Interviewer: The target is an Hpt domain-containing protein from an unclassified Arthrobacter: MMHRGGQPRLIALGTLLDLSEQMGARTCRQYIGNYLSMWDGRFTRLVQAVEHQDFDAAMDVVLSIKISSHMAGAERLSALASQAQDLVAAYDLAGLRNMVQTIDRCGTETMSFLSASLDVEVSR

The starting minibinder is: LSKRRKRLLRVFKRDIEEMMGGFRGDDFFDVIISALEGVDDDDDDDDDDDDDAKFLYSTRLALIALARRRRRQ

Predicted complex (target, then binder):
Amino acid sequence: MMHRGGQPRLIALGTLLDLSEQMGARTCRQYIGNYLSMWDGRFTRLVQAVEHQDFDAAMDVVLSIKISSHMAGAERLSALASQAQDLVAAYDLAGLRNMVQTIDRCGTETMSFLSASLDVEVSR
Amino acid sequence: LSKRRKRLLRVFKRDIEEMMGGFRGDDFFDVIISALEGVDDDDDDDDDDDDDAKFLYSTRLALIALARRRRRQ
């Protein structure tokens, strides 16, 4: 799964399907739906923490993104959050500002993919 | 319990309560603490970042366990 010259996959579909099998499809669908609905709030918290140079708030929200994305199979977003975690720990404000833009693009793509996946499952 | 692990637990608990529709109670803490404390009753000074990988694995197990407990037996 690790790609040395590339980036992690946007979504590890096998991880998501395994989660659905183990917790039950209805519960997994509820979990993913809530993950989707919370994204705007998480991203807004990140932007505001970085703008206010609030590294404690930034650490809390990048950890939230990392953990929730890992559980949802969103490998690329989780990896970006892990990199942001390192930048927060280093108090690297310039790096964090750049990472926010990258997280924005990846998060938007991630949520679009997951939303489309839920629509296909529900159409049956 | 290390300060880092307590922070990770607090963040995870809040997110799970919001994402799973309000899981609460002592069963949640028992599952999470057991998963995070699997080897650390003698590691009072463990502040290394290696525990993030163990934490992420434990959060997945905890999520699955909580989902299964919602189904009444």
């Amino acid at each position: 799964m690790m790609h040395r010259g590339g980036q992690p996959r946007l979504i590890a579909l096998g991880t998501l399907l395994d989660l659905s099998e183990q917790m039950g499809a209805r519960t997994c669908r509820q979990y993913i739906g809530n993950y989707l609905s919370m994204w705007d709030g998480r991203f807004t918290r990140l932007v505001q923490a970085v703008e206010h140079q609030d590294f404690d708030a930034a650490m809390d929200v990048v950890l939230s993104i990392k953990i929730s994305s890992h559980m949802a199979g969103a490998e690329r977003l989780s990896a970006l959050a892990s990199q942001a975690q390192d930048l927060v720990a280093a108090y690297d404000l310039a790096g964090l500002r750049n990472m926010v833009q990258t997280i924005d693009r990846c998060g938007t793509e991630t949520m679009s993919f997951l939303s489309a996946s839920l629509d296909v499952e529900v159409s049956r | 319990l290390s300060k880092r692990r307590k922070r990770l637990l607090r963040v995870f608990k809040r997110d799970i309560e919001e994402m799973m529709g309000g899981f609460r109670g002592d069963d949640f803490f028992d599952v999470i603490i057991s998963a995070l404390e699997g080897v650390d009753d003698d590691d009072d000074d463990d502040d290394d970042d290696d525990d993030d990988a163990k934490f992420l694995y434990s959060t997945r197990l905890a999520l699955i366990a909580l989902a299964r407990r919602r189904r009444r037996q």

All structures and binding outcomes here are computed predictions, not measurements.

What happens when the binder takes M19F and I64V in round one?

Designer: Predicted binding is weaker. Binder M19 lay against target Y31, Y35, M38 and S68, and binder I64 against target L19 and Q22. A rigid ring may fit poorly where methionine could bend, but the variant has no reliable placement to show this.

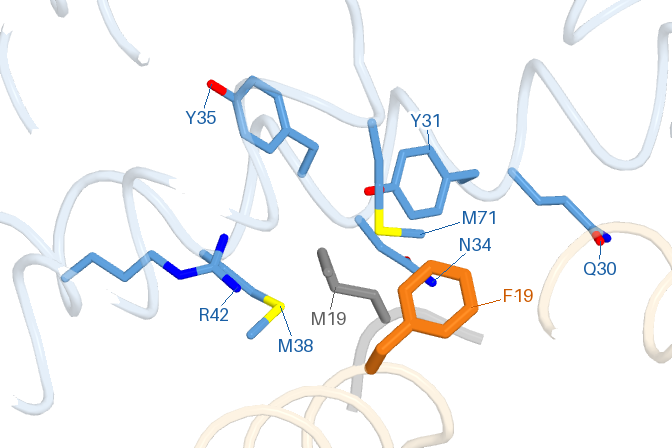
M19F near target Y31, Y35 and M38, with the old side chain gray, the new one orange and target residues blue. The close-ups each come from a single predicted structure, whose polar contacts are dashed; some don't hold up in repeat predictions, and the text doesn't count them.

Interviewer: And M19L with L56V?

Designer: The score is about level, so the start remains the incumbent. In helix 1, binder L19 keeps methionine's contacts except target S68. In helix 3, the shorter V56 retains only target H70, losing K66 and I67. A new salt bridge from binder R10 to target D60 may help compensate.

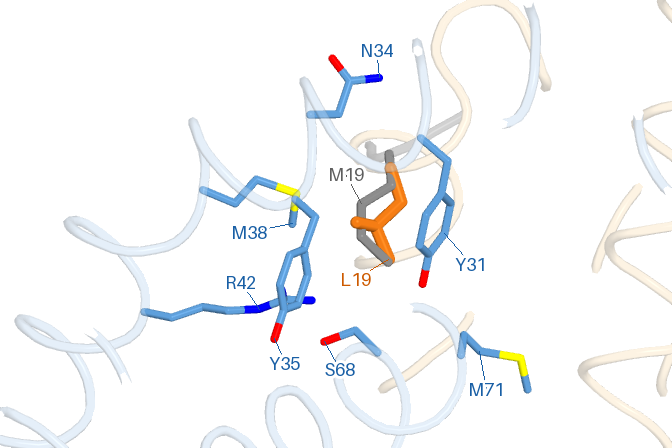
M19L beside target Y31, Y35, M38 and S68.

Interviewer: Round three combines R10I, V11L and L56Q.

Designer: It scores below the incumbent, and its binding position is uncertain. Binder R10 had no steady partner, but V11 touched target L63 and S64, and binder L56 met target K66, I67 and H70. Extra bulk at 11 or polarity at 56 could disturb that packing.

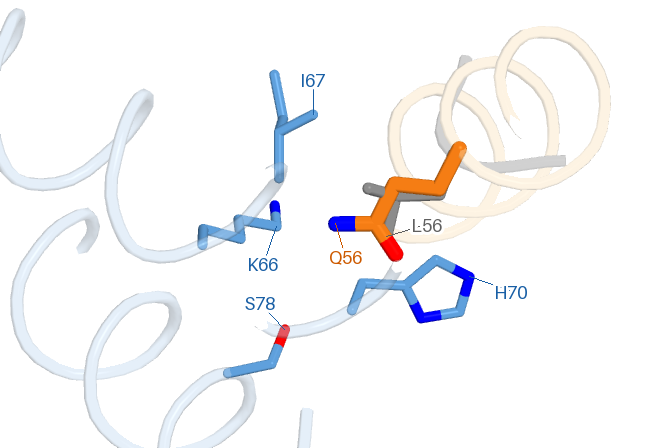
L56Q beside target K66, I67 and H70.

Interviewer: What about D15N and R60P?

Designer: The predicted effect is negative. The swaps remove the charges behind salt bridges from binder D15 to target R42 and binder R60 to target D18. Proline may also distort helix 3, though no dependable complex emerges.

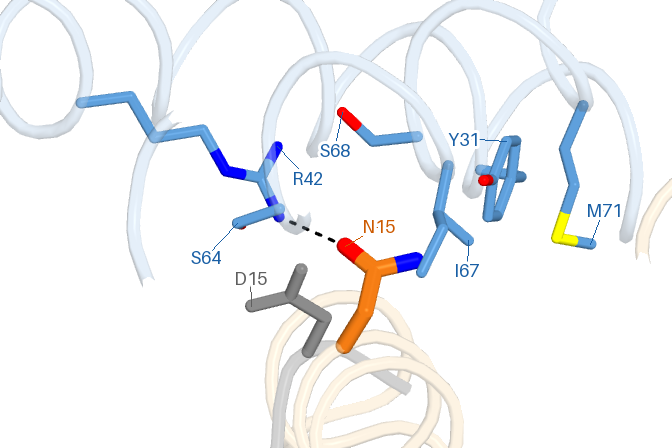
D15N near target R42 and S64.

Interviewer: How do M20I and D52T fare?

Designer: Computed binding goes down. Binder M20 rested on target M23 and Y31, while binder D52 paired with target K66. Threonine cannot supply that charge and branched isoleucine may fit differently, but the new contacts are unresolved.

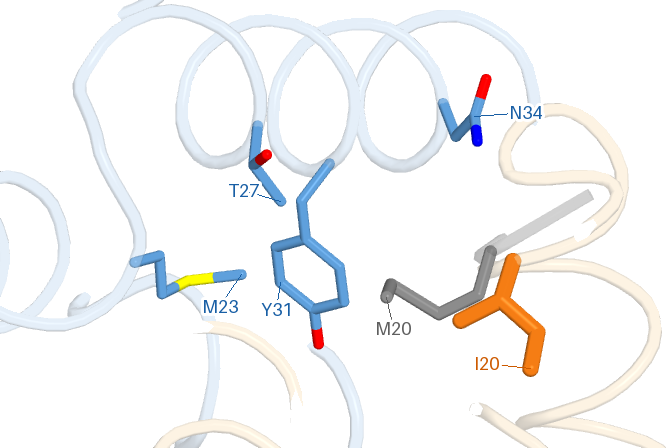
M20I near target M23 and Y31.

Interviewer: Round six brings R60Q and I64N.

Designer: Predicted binding is essentially unchanged, and the incumbent stays. These positions let go of target D18, L19 and Q22, and the binder shifts. Its F28 now reaches target M23 and its A67 target Q22, perhaps offsetting the losses.

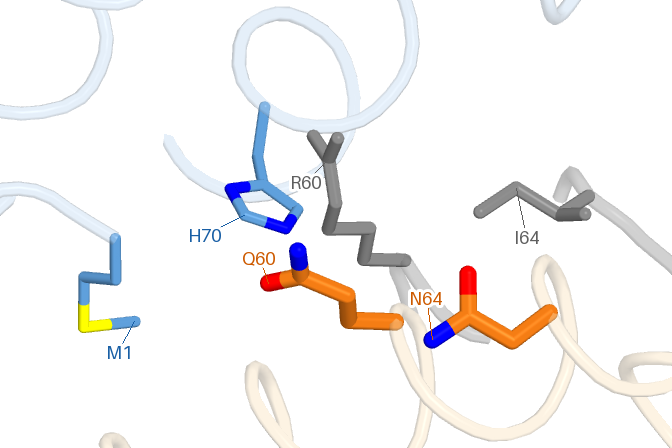
R60Q and I64N, with the old binder overlaid on the new pose and target M1 and H70 drawn.

Interviewer: What comes of D15Y with R68H?

Designer: That pair is inferior by the score, with no trustworthy pose. Binder D15 bonded to target R42 and S64, and binder R68 to the backbone of target Q22. Bulky, neutral tyrosine seems a poor substitute for a small acid, although either swap could be responsible.

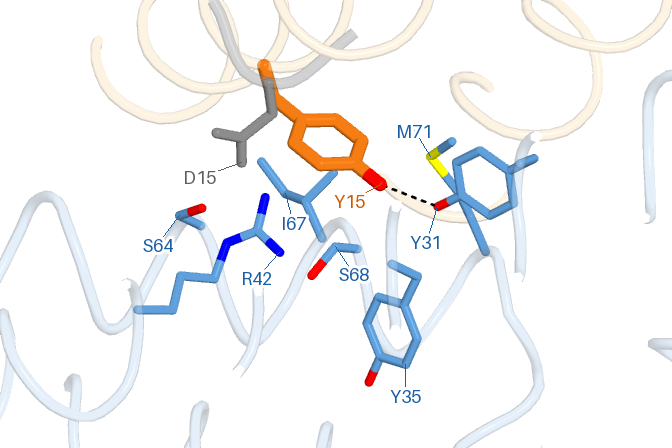
D15Y near target R42, S64 and S68.

Interviewer: And F55K with L63V?

Designer: They score below the incumbent. Binder F55 covered target I67, and binder L63 sat among target M23, Y31 and M71. Adding charge and shortening a side chain plausibly erode this hydrophobic packing, but the new arrangement is uncertain.

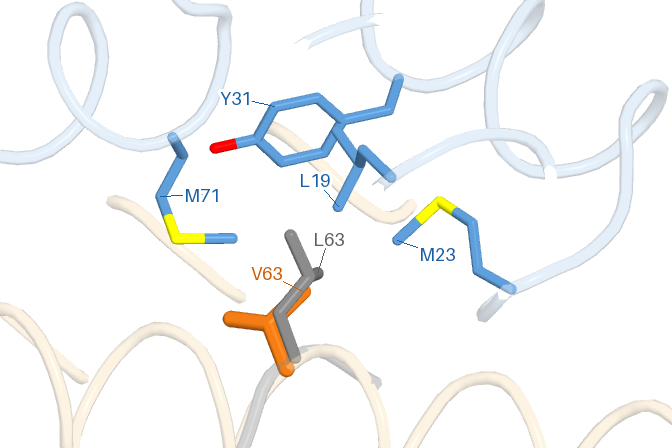
Binder L63V among target M23, Y31 and M71.

Interviewer: Round nine has M19E, T59A and A65G.

Designer: Computed binding goes up, making this the incumbent. Binder E19 still lies against target Y31 and M38, and adds a hydrogen bond to Y31 and a salt bridge to target R42. Binder position 59 still only grazes target M71, and 65 has no steady partner. The new charge pair is the likeliest explanation, despite some lost packing, but it isn't tested alone.

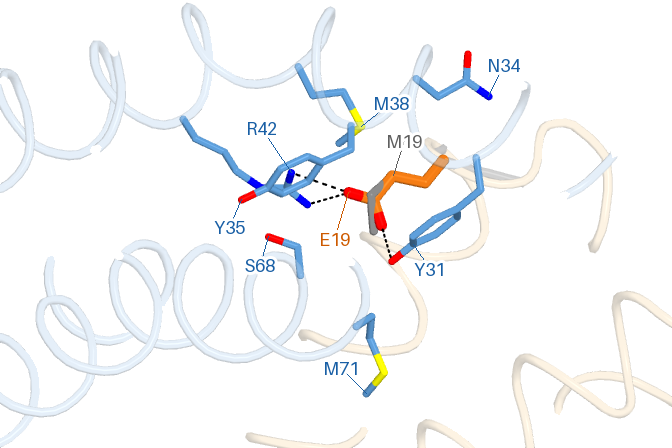
M19E beside target Y31, M38 and R42.

Interviewer: From there, what do L8V and E18N do?

Designer: Predicted binding is far weaker, and the binder cannot be placed reliably. Its L8 leaned on target L63, while its E18 only brushed target M38. Valine may be too short, and both replacements are less suited to a helix.

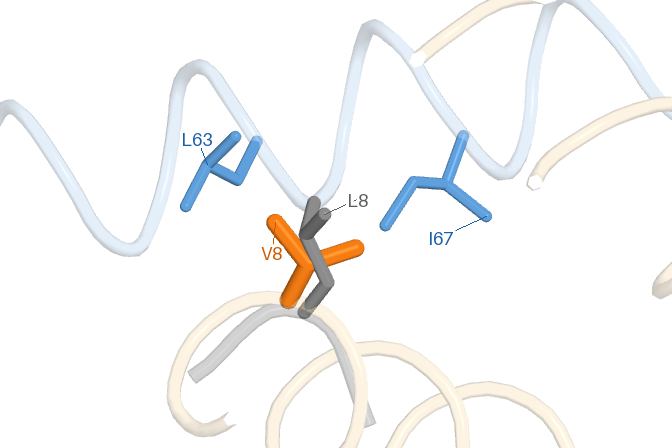
L8V near target L63 and I67.

Interviewer: How about D15Q, L63D and R70Q?

Designer: The predicted effect is strongly negative. Binder position 15 loses the charge that paired with target R42, and 63 brings an acid to where leucine met target M23, Y31 and M71. Binder R70 had no lasting contact, so the other swaps are the main suspects, though there is no credible pose to check.

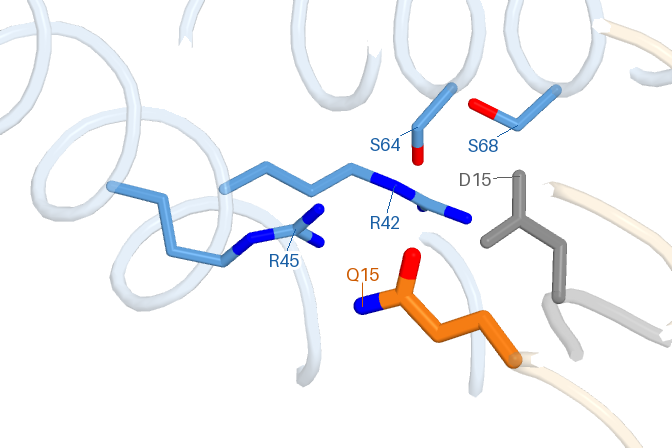
D15Q overlaid on the earlier design's pose, near target R42 and S64.

Interviewer: Round twelve tries L8E, E18R and M20A.

Designer: Computed binding goes down, with the geometry unresolved. Glutamate replaces the hydrophobic partner of target L63, arginine reverses the charge beside target M38, and alanine trims the side chain that met target Y31. Any of these could contribute.

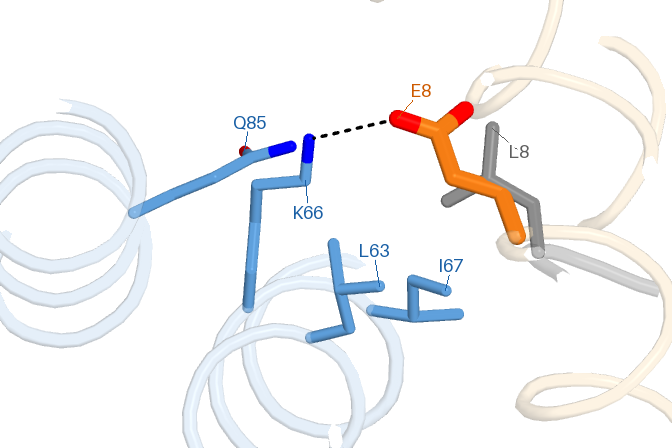
L8E near target L63, K66 and I67.

Interviewer: And L8M with D43A?

Designer: This is superior by the score, and both swaps carry forward. Binder M8 keeps target L63 and also reaches I67, while binder loop position 43 stays out of contact. Methionine's flexible reach may outweigh the contacts lost between binder F55 and target I67 and between binder D52 and target Q85.

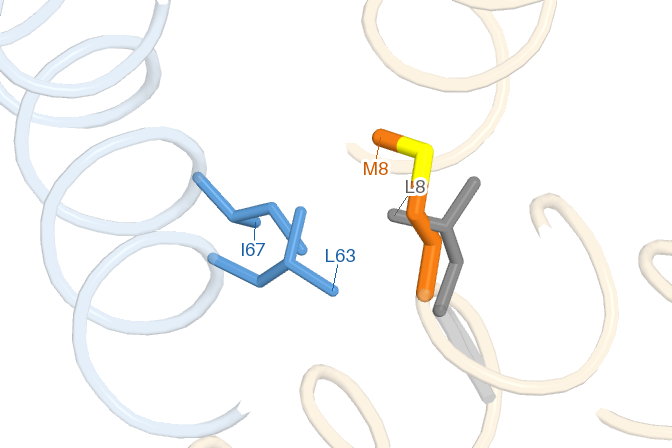
L8M beside target L63 and I67.

Interviewer: What follows from R5L and V39L?

Designer: The predicted effect is neutral, and neither is kept. Neither position, in helix 1 or the loop, engages the target before or after. Elsewhere, target I67 trades binder V11 for F55.

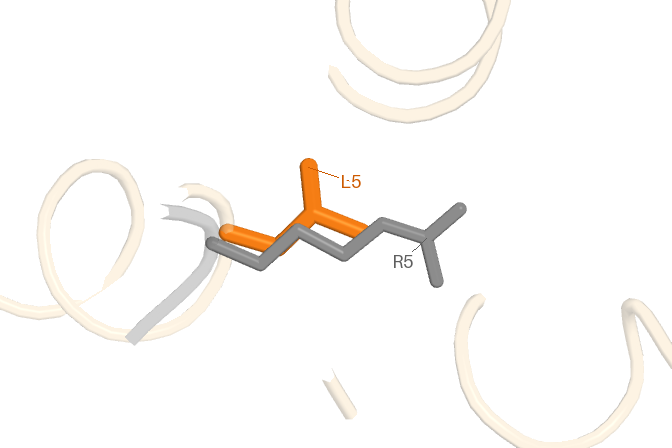
R5L, with no target residue close enough to draw.

Interviewer: Round fifteen pairs R4S with D15Q.

Designer: It scores far below the incumbent. Serine removes a positive charge close to target K66, which ought to ease repulsion. But binder Q15 gives up the salt bridge to target R42 and the hydrogen bond to S64, contacting target S68 instead. That points to the lost aspartate, without isolating it.

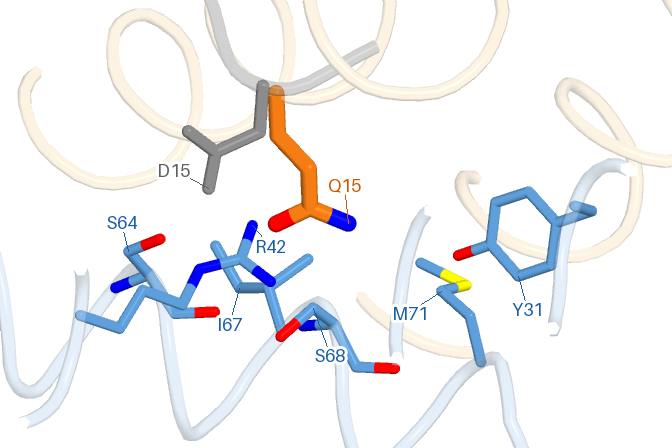
D15Q near target R42, S64 and S68.

Interviewer: What about K13V, I16L and D50A?

Designer: Predicted binding is stronger, and this becomes the incumbent. None of these binder positions touches the target steadily before or after, so the contacts don't explain the gain.

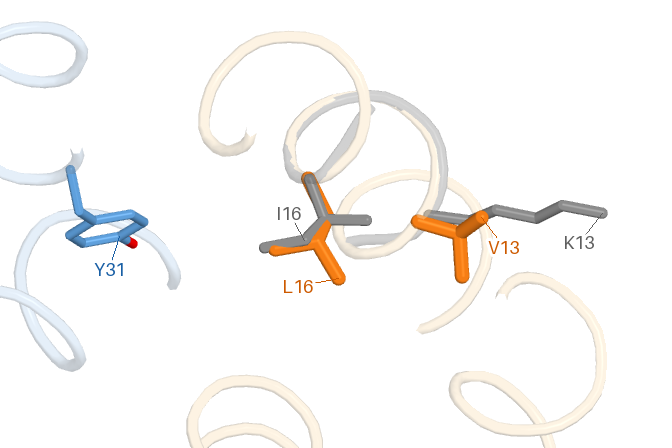
I16L and K13V, with target Y31.

Interviewer: And L63F, I64L and R70L?

Designer: Computed binding holds about steady, so the incumbent stays. Binder F63 exchanges target M71 for L19, binder L64 keeps target L19 and Q22, and position 70 remains unengaged. Binder R71 gains a hydrogen bond to target E21's backbone, while binder R7 loses its salt bridge to target D60.

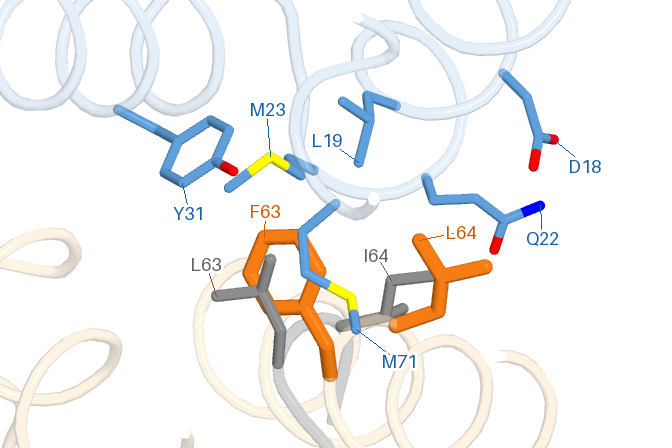
L63F and I64L near target L19, Q22, M23 and Y31.

Interviewer: Round eighteen combines E17R and I64L.

Designer: The predicted effect is positive, and both are kept. Binder position 17 has no steady contact either way, and L64 retains target Q22 but leaves L19. Binder R68 moves its hydrogen bond from target Q22's backbone to its side chain, and binder R71 bonds to target E21's backbone. Those bonds also appeared in the previous, level round, so they don't clearly explain the gain.

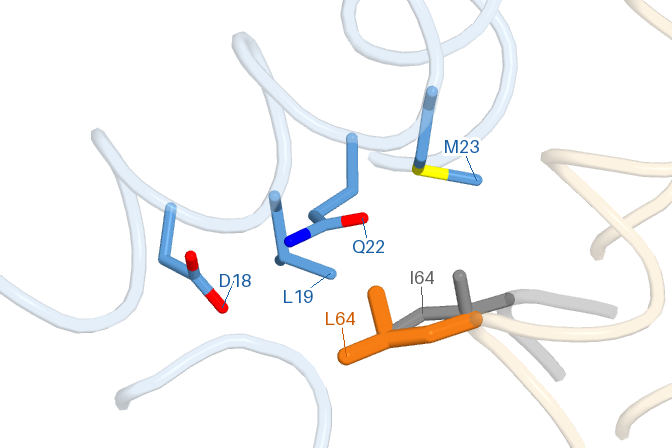
I64L beside target L19 and Q22.

Interviewer: Which design is best overall?

Designer: That one, which scores far above the start and has a confidently modelled interface. It carries L8M, K13V, I16L, E17R, M19E, D43A, D50A, T59A, I64L and A65G: LSKRRKRMLRVFVRDLREEMGGFRGDDFFDVIISALEGVDDDADDDDDDADDAKFLYSARLALLGLARRRRRQ

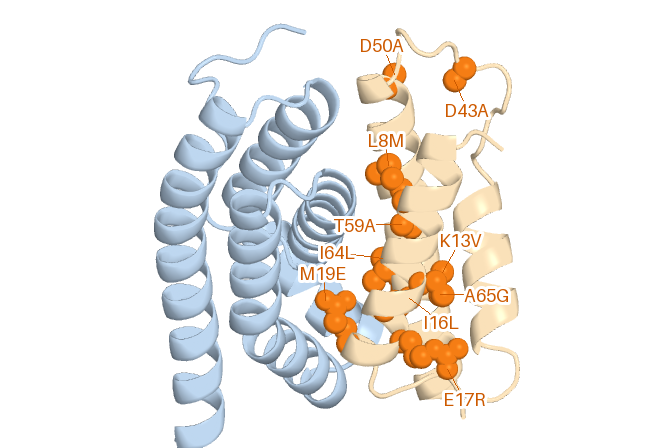
The final complex, with the target pale blue, the binder pale orange and side chains that differ from the start as orange spheres.

Interviewer: What does this target want from a binder?

Designer: The predictions favor two helices presenting hydrophobic side chains bordered by matched charges. In helix 1, that means acids at 15 and 19 facing target R42, with aspartate at 15 also bonding to target S64. Binder M8, V11 and F12 cover the patch around target L63 and I67, and binder M20 meets target M23 and Y31.

In helix 3, they favor hydrophobic residues at 55, 56 and 63, against target I67, H70, Y31 and M71. Binder D52 and R60 pair with target K66 and D18, and binder R68 and R71 hydrogen-bond around target Q22. Positions 60 and 64 appear more tolerant, accepting neutral polar residues with a shifted pose.

Because the swaps came in groups, individual blame is an inference. Still, the predictions argue against replacing binder D15, shortening or charging its hydrophobic residues at 8 and 63, putting phenylalanine at 19, or introducing proline into a contacting helix.